Side-chain variants of a minibinder against a Methanosarcina SCP2 domain-containing protein

A phenylalanine near the C-terminus of the target, an SCP2 domain-containing protein from Methanosarcina, offers its ring at one end of a largely hydrophobic helix. The four strands of a 68-residue minibinder lie against that helix and reach part of another. All structures and outcomes here are computed predictions, and none is an experimental measurement.

Target sequence: MLLFVPIAGAVSNAGNIKKADLYEASENSTTENALFAELSEKADLYNNNFDKVPGVLQRFVASEEIAGKIKLDNGEMLYVTLLMGGGKIRDFYSYETSEDPNSKFGPSITVETDEKTIQKVLDSKEPLKEAVKSMNDDSLKVETEGLFRKLMLSTLKTFYK

Starting binder sequence: MSVRIDHPYQTYEEALEAAERAGKGYAEEIEGHLVVVYRDYDPERGRLALFYYFYSPDKELVDAFVID

Predicted complex (target, then binder):
């Protein structure tokens, strides 16, 4: 399961440019570029296997803006935004500041974690189960607004561990 | 997608008992609402599903639905 990495599978727009820009703009951030590239590949896999994504997860992410803050092993930060639509990843990009300068309404879901946790989830045979374990031990911090999304999050933490 | 429950438990206590009979569920208060969630067989889908019951702070049913 590939659902934890909220990653854009977008084909065309500024997301592709932003992936390339990140890679070209920071030669010294090889680890950052490698993680972002892997997250981008997992986004495609998520969208391509959407019929196998649990309905609770689809409803949790829905059409929300998700902001990710990932502390890298080298001490630097990777900031990303996922734009969701109908439970699928419509766009995925990174930026240099702790707040997305392109965000118009702010994220409704925020994720804070580190590179080790993300990598453990990505490498797991059961990524959703691993992600839920990480939420329950606070190595992956997910926060959201709204009664329904909080209920979906609570359901994920309870039934998908 | 969610599907409404045709004959939902009208009381919070009934939903709690259903969760106990199902053997896998929880109850929680979220933003003033009393919530019961449990996993049980859904004959409409022919498989296990998650049942959700929402009650107001005064324990009146607000909504009830199933998610697969």
């Amino acid at each position: 399961m590939l659902l934890f990495v909220p990653i854009a599978g977008a084909v065309s727009n500024a997301g592709n440019i932003k992936k390339a820009d990140l890679y070209e703009a920071s030669e010294n951030s090889t680890t950052e570029n490698a993680l972002f590239a892997e997250l981008s590949e997992k986004a495609d896999l998520y969208n391509n296997n959407f019929d196998k994504v649990p309905g609770v997860l689809q409803r949790f992410v829905a059409s929300e803006e998700i902001a990710g803050k990932i502390k890298l092993d080298n001490g630097e930060m990777l900031y990303v935004t996922l734009l969701m639509g109908g439970g699928k990843i419509r766009d995925f990009y990174s930026y240099e500041t702790s707040e997305d300068p392109n965000s118009k309404f702010g994220p409704s879901i925020t994720v804070e974690t580190d590179e080790k946790t993300i990598q453990k989830v990505l490498d797991s045979k059961e990524p959703l189960k691993e992600a839920v374990k990480s939420m329950n031990d606070d190595s992956l911090k997910v926060e959201t607004e709204g009664l329904f999304r909080k209920l979906m999050l609570s359901t994920l933490k309870t039934f998908y561990k | 997608m969610s599907v409404r429950i045709d004959h939902p438990y009208q009381t919070y206590e009934e939903a709690l008992e259903a969760a106990e009979r199902a053997g896998k569920g929880y109850a929680e208060e979220i933003e003033g609402h009393l919530v019961v969630v449990y996993r049980d067989y859904d004959p409409e889908r022919g498989r296990l599903a998650l049942f959700y019951y929402f009650y107001s702070p005064d324990k009146e049913l607000v909504d009830a639905f199933v998610i697969d």

Each design makes one replacement in the incumbent, the best binder so far, which at the outset is the starting sequence.

Design 1 is E31V, in a binder loop where Glu31 rests against target Leu147 and forms a salt bridge with Lys150. The replacement is predicted to be neutral, and the starting binder stays. Val31 keeps the leucine contact but cannot pair with the lysine, while binder Arg39 picks up target Phe159. The salt bridge seems to contribute little here.

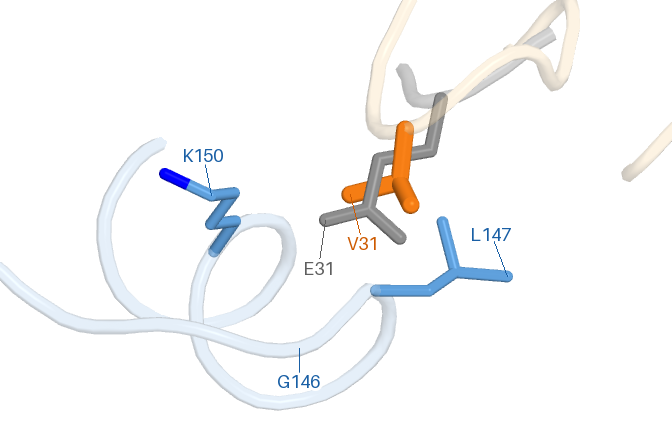
E31V beside target Gly146, Leu147 and Lys150, with the old side chain in gray, the new one in orange and target residues in blue. The close-ups each come from a single predicted structure, whose polar contacts are dashed; the text counts only contacts that most of the models share.

Design 2, Y26F, removes a hydroxyl from the first strand. Tyr26 hydrogen-bonds to target Ser154 and Thr155, including the threonine's backbone, and lies against Thr158 and Phe159. The design scores about level with the incumbent and is not kept. Phe26 contacts the same residues plus Leu151, so added packing may offset the lost hydrogen bonds.

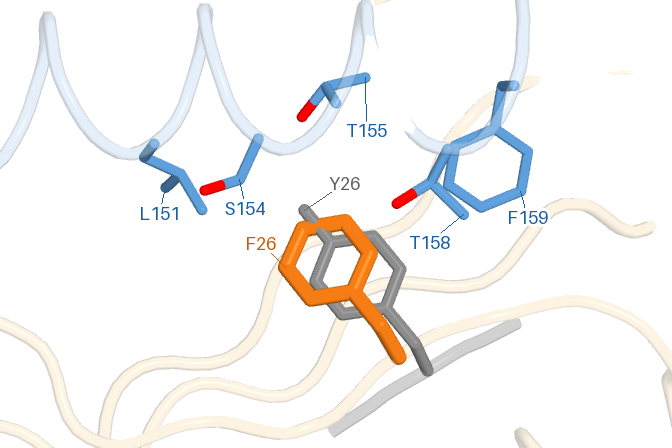
Y26F with target Leu151, Ser154, Thr155, Thr158 and Phe159.

Design 3, Y52F, does the same on the third strand, where Tyr52 sits against target Leu151, Met152 and Thr155 and hydrogen-bonds to that threonine. This is predicted to be beneficial, and the design becomes the incumbent. Phe52 retains the packing without the bond. In such hydrophobic surroundings, stripping water from the hydroxyl may have cost more than its bond repaid.

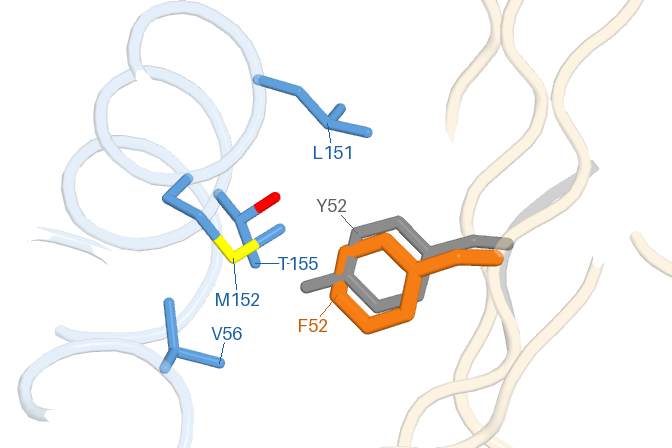
Y52F among target Val56, Leu151, Met152 and Thr155.

Design 4 makes I67H on the fourth strand, where Ile67 nestles against target Gly55, Val56 and Met152. It scores far below the incumbent and is dropped. The binder can no longer be placed reliably on the target, so no new contacts can be described. A flat, polar imidazole is probably a poor match for this nonpolar patch.

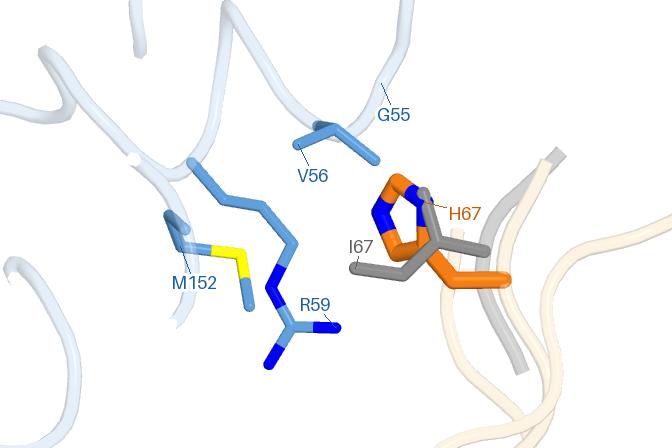
I67H with target Gly55, Val56, Arg59 and Met152.

In design 5, I30V shortens a first-strand side chain that touches target Leu147, Lys150 and Leu151. The replacement is predicted to destabilize the complex, so Ile30 stays. Val30 reaches only Leu147, which suggests that the extra carbon is needed to span this stretch of helix.

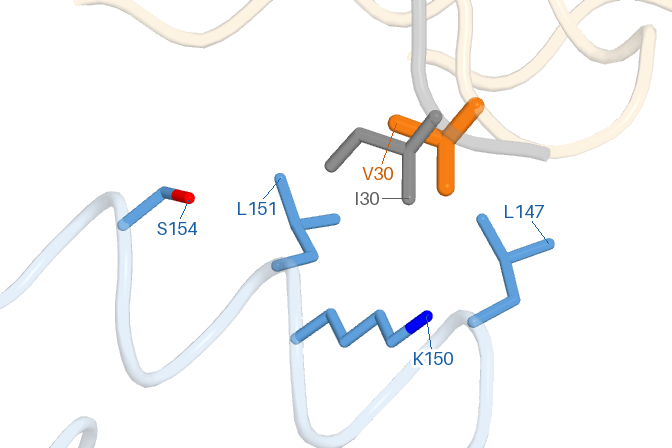
I30V facing target Leu147, Lys150, Leu151 and Ser154.

Design 6, V37L, lengthens a second-strand side chain in contact with target Phe159. It is predicted to be severely damaging and is set aside. No trustworthy arrangement of the complex emerges, which leaves the cause uncertain. Leucine may crowd the space beside the target ring, and it also favors a strand less than beta-branched valine does.

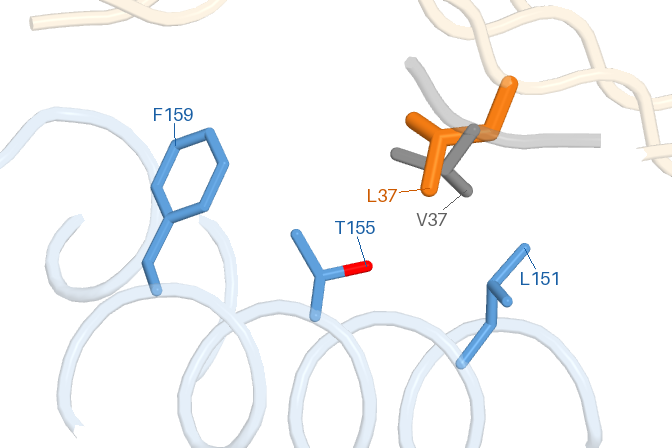
V37L near target Leu151, Thr155 and Phe159.

Design 7 applies I67V to the isoleucine that meets target Gly55, Val56 and Met152. It scores below the incumbent and is not retained. Val67 holds on to Gly55 and Val56 but falls short of Met152. Taken with the histidine result, this suggests a need for an aliphatic side chain long enough to bridge both parts of the site.

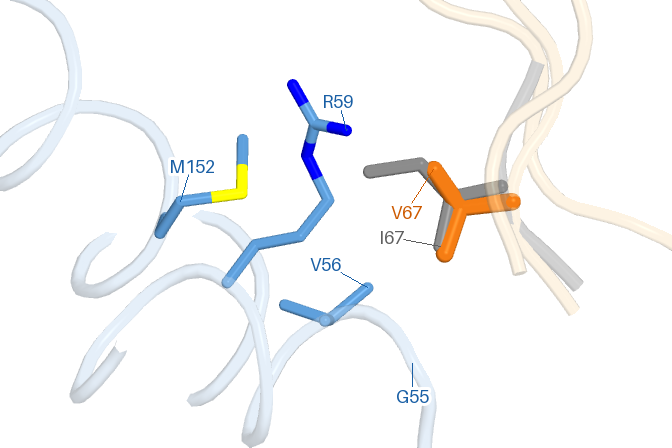
I67V alongside target Gly55, Val56, Arg59 and Met152.

Design 8 repeats Y26F, now with Phe52 in the binder. Here Tyr26 hydrogen-bonds to the side chain and backbone of target Thr155 and touches Thr158 and Phe159. The replacement is predicted to be advantageous, making Y26F+Y52F the incumbent. Phe26 lies along Leu151, Ser154, Thr155, Thr158 and Phe159, as in design 2. This time the tyrosine already lacks its bond to Ser154, so there may be less to lose with the hydroxyl.

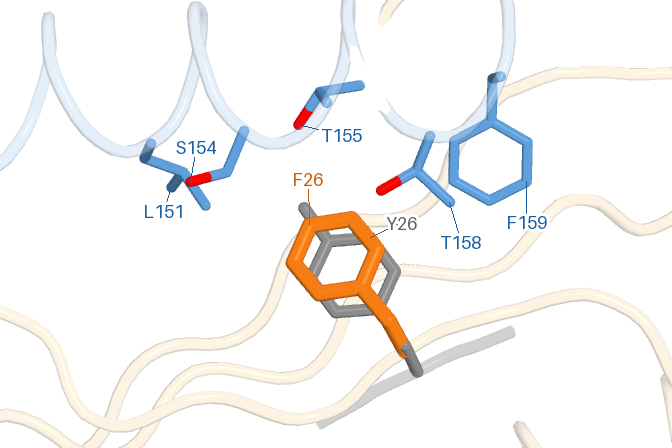
Y26F against target Leu151, Ser154, Thr155, Thr158 and Phe159.

Design 9, F54V, takes away a third-strand ring that presses on target Leu147 and Leu151. It scores far above the incumbent, and Y26F+Y52F+F54V is carried forward. Val54 only grazes those leucines, while binder Glu31 gains a hydrogen bond to the backbone of target Gly146. The valine's own contacts do not explain so large a gain. Possibly the smaller, strand-favoring residue relieves crowding and lets the nearby loop settle against the target.

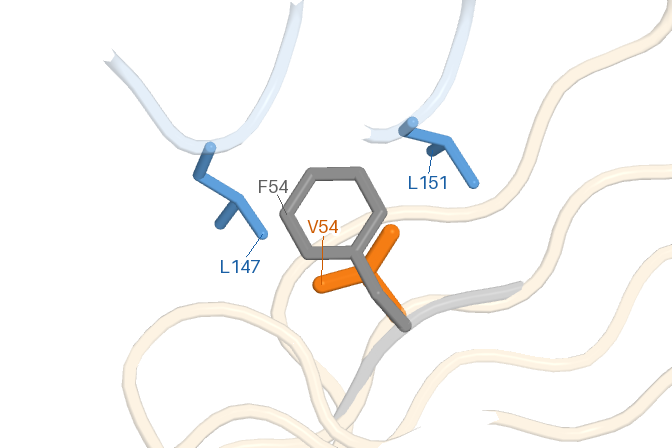
F54V opposite target Leu147 and Leu151.

Design 10 puts R39Y on the second strand, where Arg39 leans on target Phe159. The predicted effect is neutral, and the incumbent stands. Tyr39 makes only marginal contact with Phe159, and binder Glu31 loses a hydrogen bond to the backbone of target Leu147. The added aromatic ring apparently finds no useful way to stack.

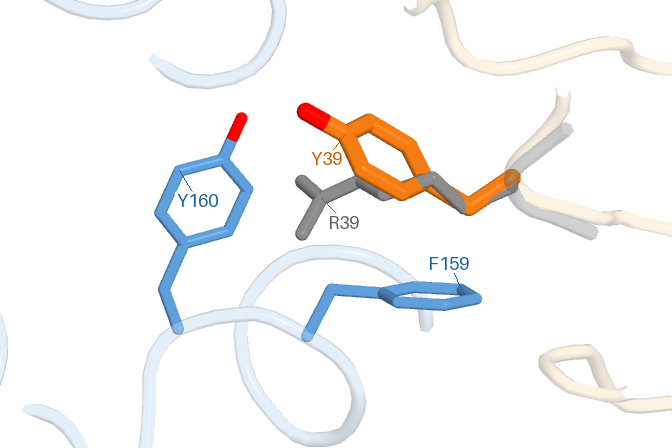
R39Y next to target Phe159 and Tyr160.

Design 11 is S2R, in the binder's N-terminal loop, where Ser2 hydrogen-bonds to target Arg59. It is predicted to be tolerated, without a gain that would carry it forward. Arg2 gives up that bond and lies against target Phe148, and the bond from binder Glu31 to the Leu147 backbone again disappears. This end of the chain seems able to trade one peripheral contact for another.

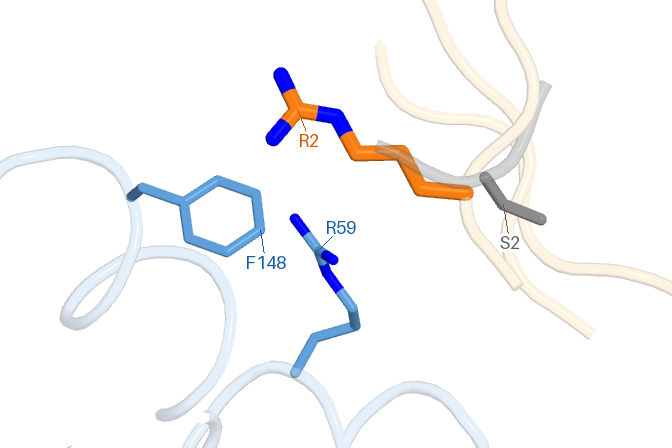
S2R with target Arg59 and Phe148.

In design 12, K24I replaces a loop lysine that touches target Phe159. The design scores on a par with the incumbent, so Lys24 remains. Ile24 meets the same ring, and the hydrocarbon portion of lysine probably already supplies what isoleucine offers.

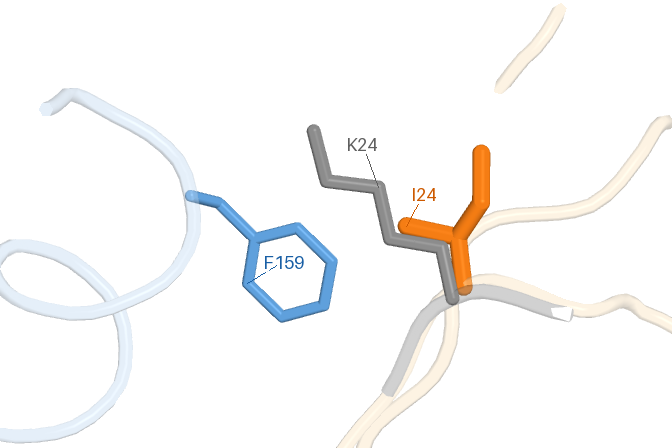
K24I beside target Phe159.

Design 13, E28D, shortens the first-strand acid that hydrogen-bonds to target Ser154. The prediction is neutral, and Glu28 is kept. Asp28 scarcely reaches the serine, implying that the bond is worth little, as is common where water can compete for both partners.

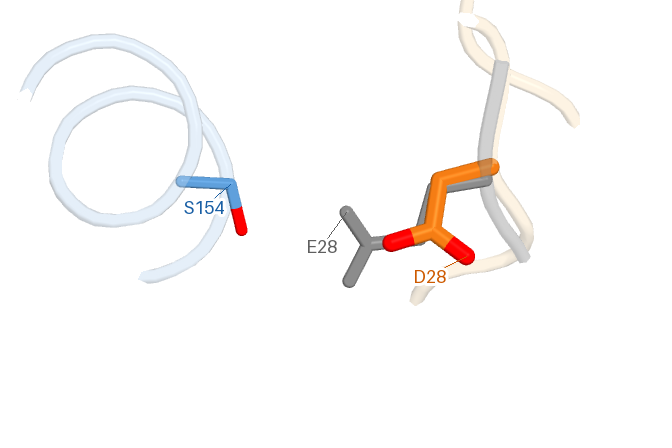
E28D near target Ser154.

Design 14, I30L, changes the branching of the side chain that spans target Leu147, Lys150 and Leu151. It scores about the same as the incumbent, which stays in place. Leu30 preserves all of those contacts. Set beside the valine result, this suggests that reach matters more here than where the side chain branches.

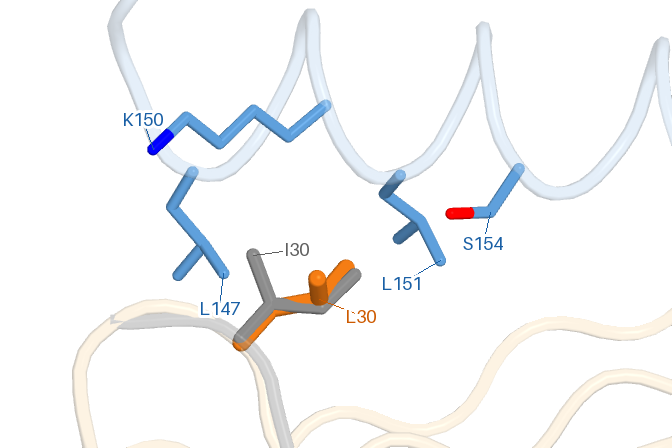
I30L with target Leu147, Lys150, Leu151 and Ser154.

Design 15, I30Y, brings a ring to the same spot, where Ile30 covers target Leu147, Lys150 and Leu151. The replacement is predicted to be deleterious and is discarded. Tyr30 keeps those contacts and adds a hydrogen bond to target Ser154, and binder Phe26 gains contact with Leu151. However, neighboring Glu31 loses its packing against target Gly146 and its bonds to the backbone of Gly146 and Leu147. The bulky ring may displace the loop at a cost the new contacts cannot cover.

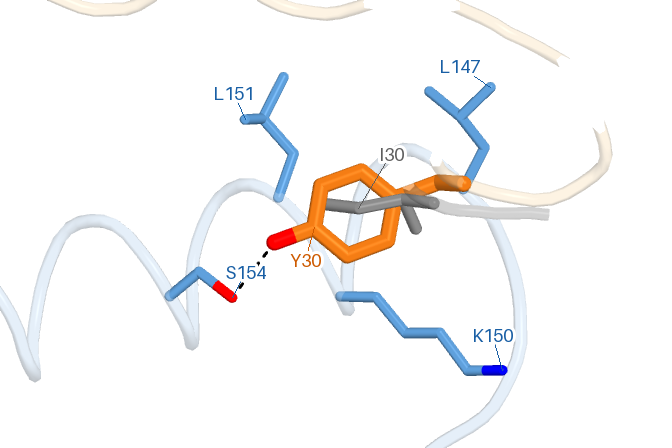
I30Y facing target Leu147, Lys150, Leu151 and Ser154.

Design 16 makes Y38D on the second strand, at a tyrosine that just brushes target Phe159. It scores below the incumbent, and Tyr38 stays. Asp38 has no persistent contact with the target, and binder Ser2 loses its bond to target Arg59. That bond also vanishes without penalty in design 11, so the contacts explain little. Aspartate is a poor strand former and may unsettle the binder's own sheet.

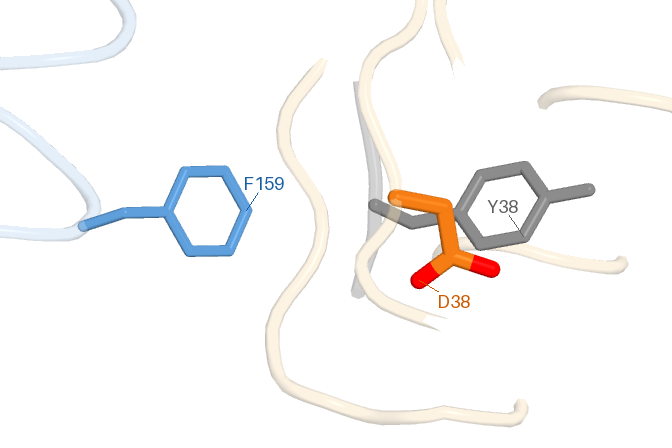
Y38D shown with target Phe159.

Design 17, H33Y, enlarges a second-strand ring resting on target Leu147. The change is predicted to be tolerated but brings no advantage, and it is not adopted. Tyr33 rests on the same leucine, while binder Glu31 loses its bond to that residue's backbone. Either ring appears to cover the leucine adequately.

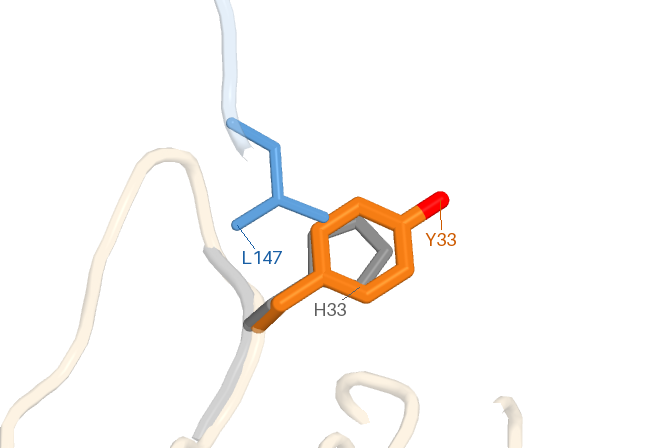
H33Y against target Leu147.

Design 18, F26Y, restores the hydroxyl to a ring that now contacts target Ser154, Thr155, Thr158 and Phe159. The reversal is predicted to be neutral, and the incumbent keeps Phe26. Tyr26 maintains the packing and hydrogen-bonds to the Thr155 side chain and the backbone of Leu151 and Thr155. These bonds may roughly repay the cost of burying the hydroxyl. Across designs 2, 8 and 18, the edge for phenylalanine appears to depend on the rest of the binder.

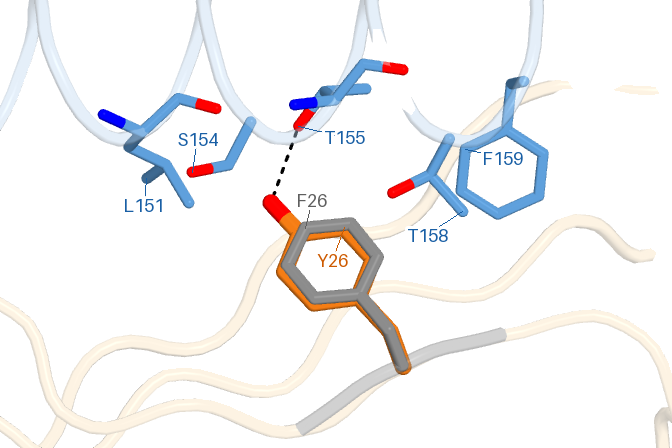
F26Y along target Leu151, Ser154, Thr155, Thr158 and Phe159.

Design 19, V35A, trims a second-strand residue that touches target Leu151. It scores level with the incumbent, which keeps Val35. Ala35 still reaches the leucine, so the valine's methyl groups probably add little at this close approach.

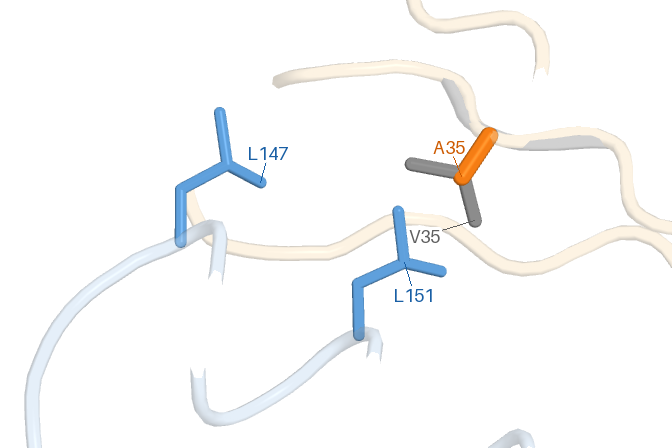
V35A near target Leu147 and Leu151.

The best binder overall is design 9, Y26F+Y52F+F54V. It scores far above the starting binder, and its interface is predicted with confidence.

Its sequence: MSVRIDHPYQTYEEALEAAERAGKGFAEEIEGHLVVVYRDYDPERGRLALFFYVYSPDKELVDAFVID

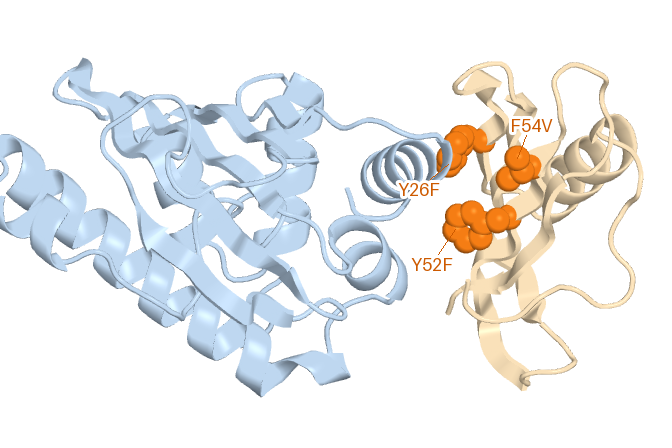
The whole final complex, with the target in pale blue, the binder in pale orange and the side chains that differ from the start as orange spheres.

For this target, the predictions favor a mostly hydrophobic sheet face with carefully sized side chains, laid along the helix from Leu147 to Phe159. At the center, they prefer phenylalanine to tyrosine at binder position 52, against target Leu151, Met152 and Thr155, and strongly prefer valine to phenylalanine at position 54. Binder position 26 covers the helix from Ser154 to Phe159 with a ring, and phenylalanine there matches or beats tyrosine. Position 30 is best served by isoleucine or leucine reaching target Leu147, Lys150 and Leu151, position 67 by isoleucine linking target Gly55 and Val56 to Met152, and position 37 by a compact valine beside target Phe159.

Binder positions 2, 24, 28, 31, 33, 35 and 39 each accept the one alternative tried, and additional hydrogen bonds do not by themselves improve predicted binding. The changes to avoid, on these predictions, are shortening position 30 or 67, putting tyrosine at 30 or aspartate at 38 and, above all, placing leucine at 37 or histidine at 67.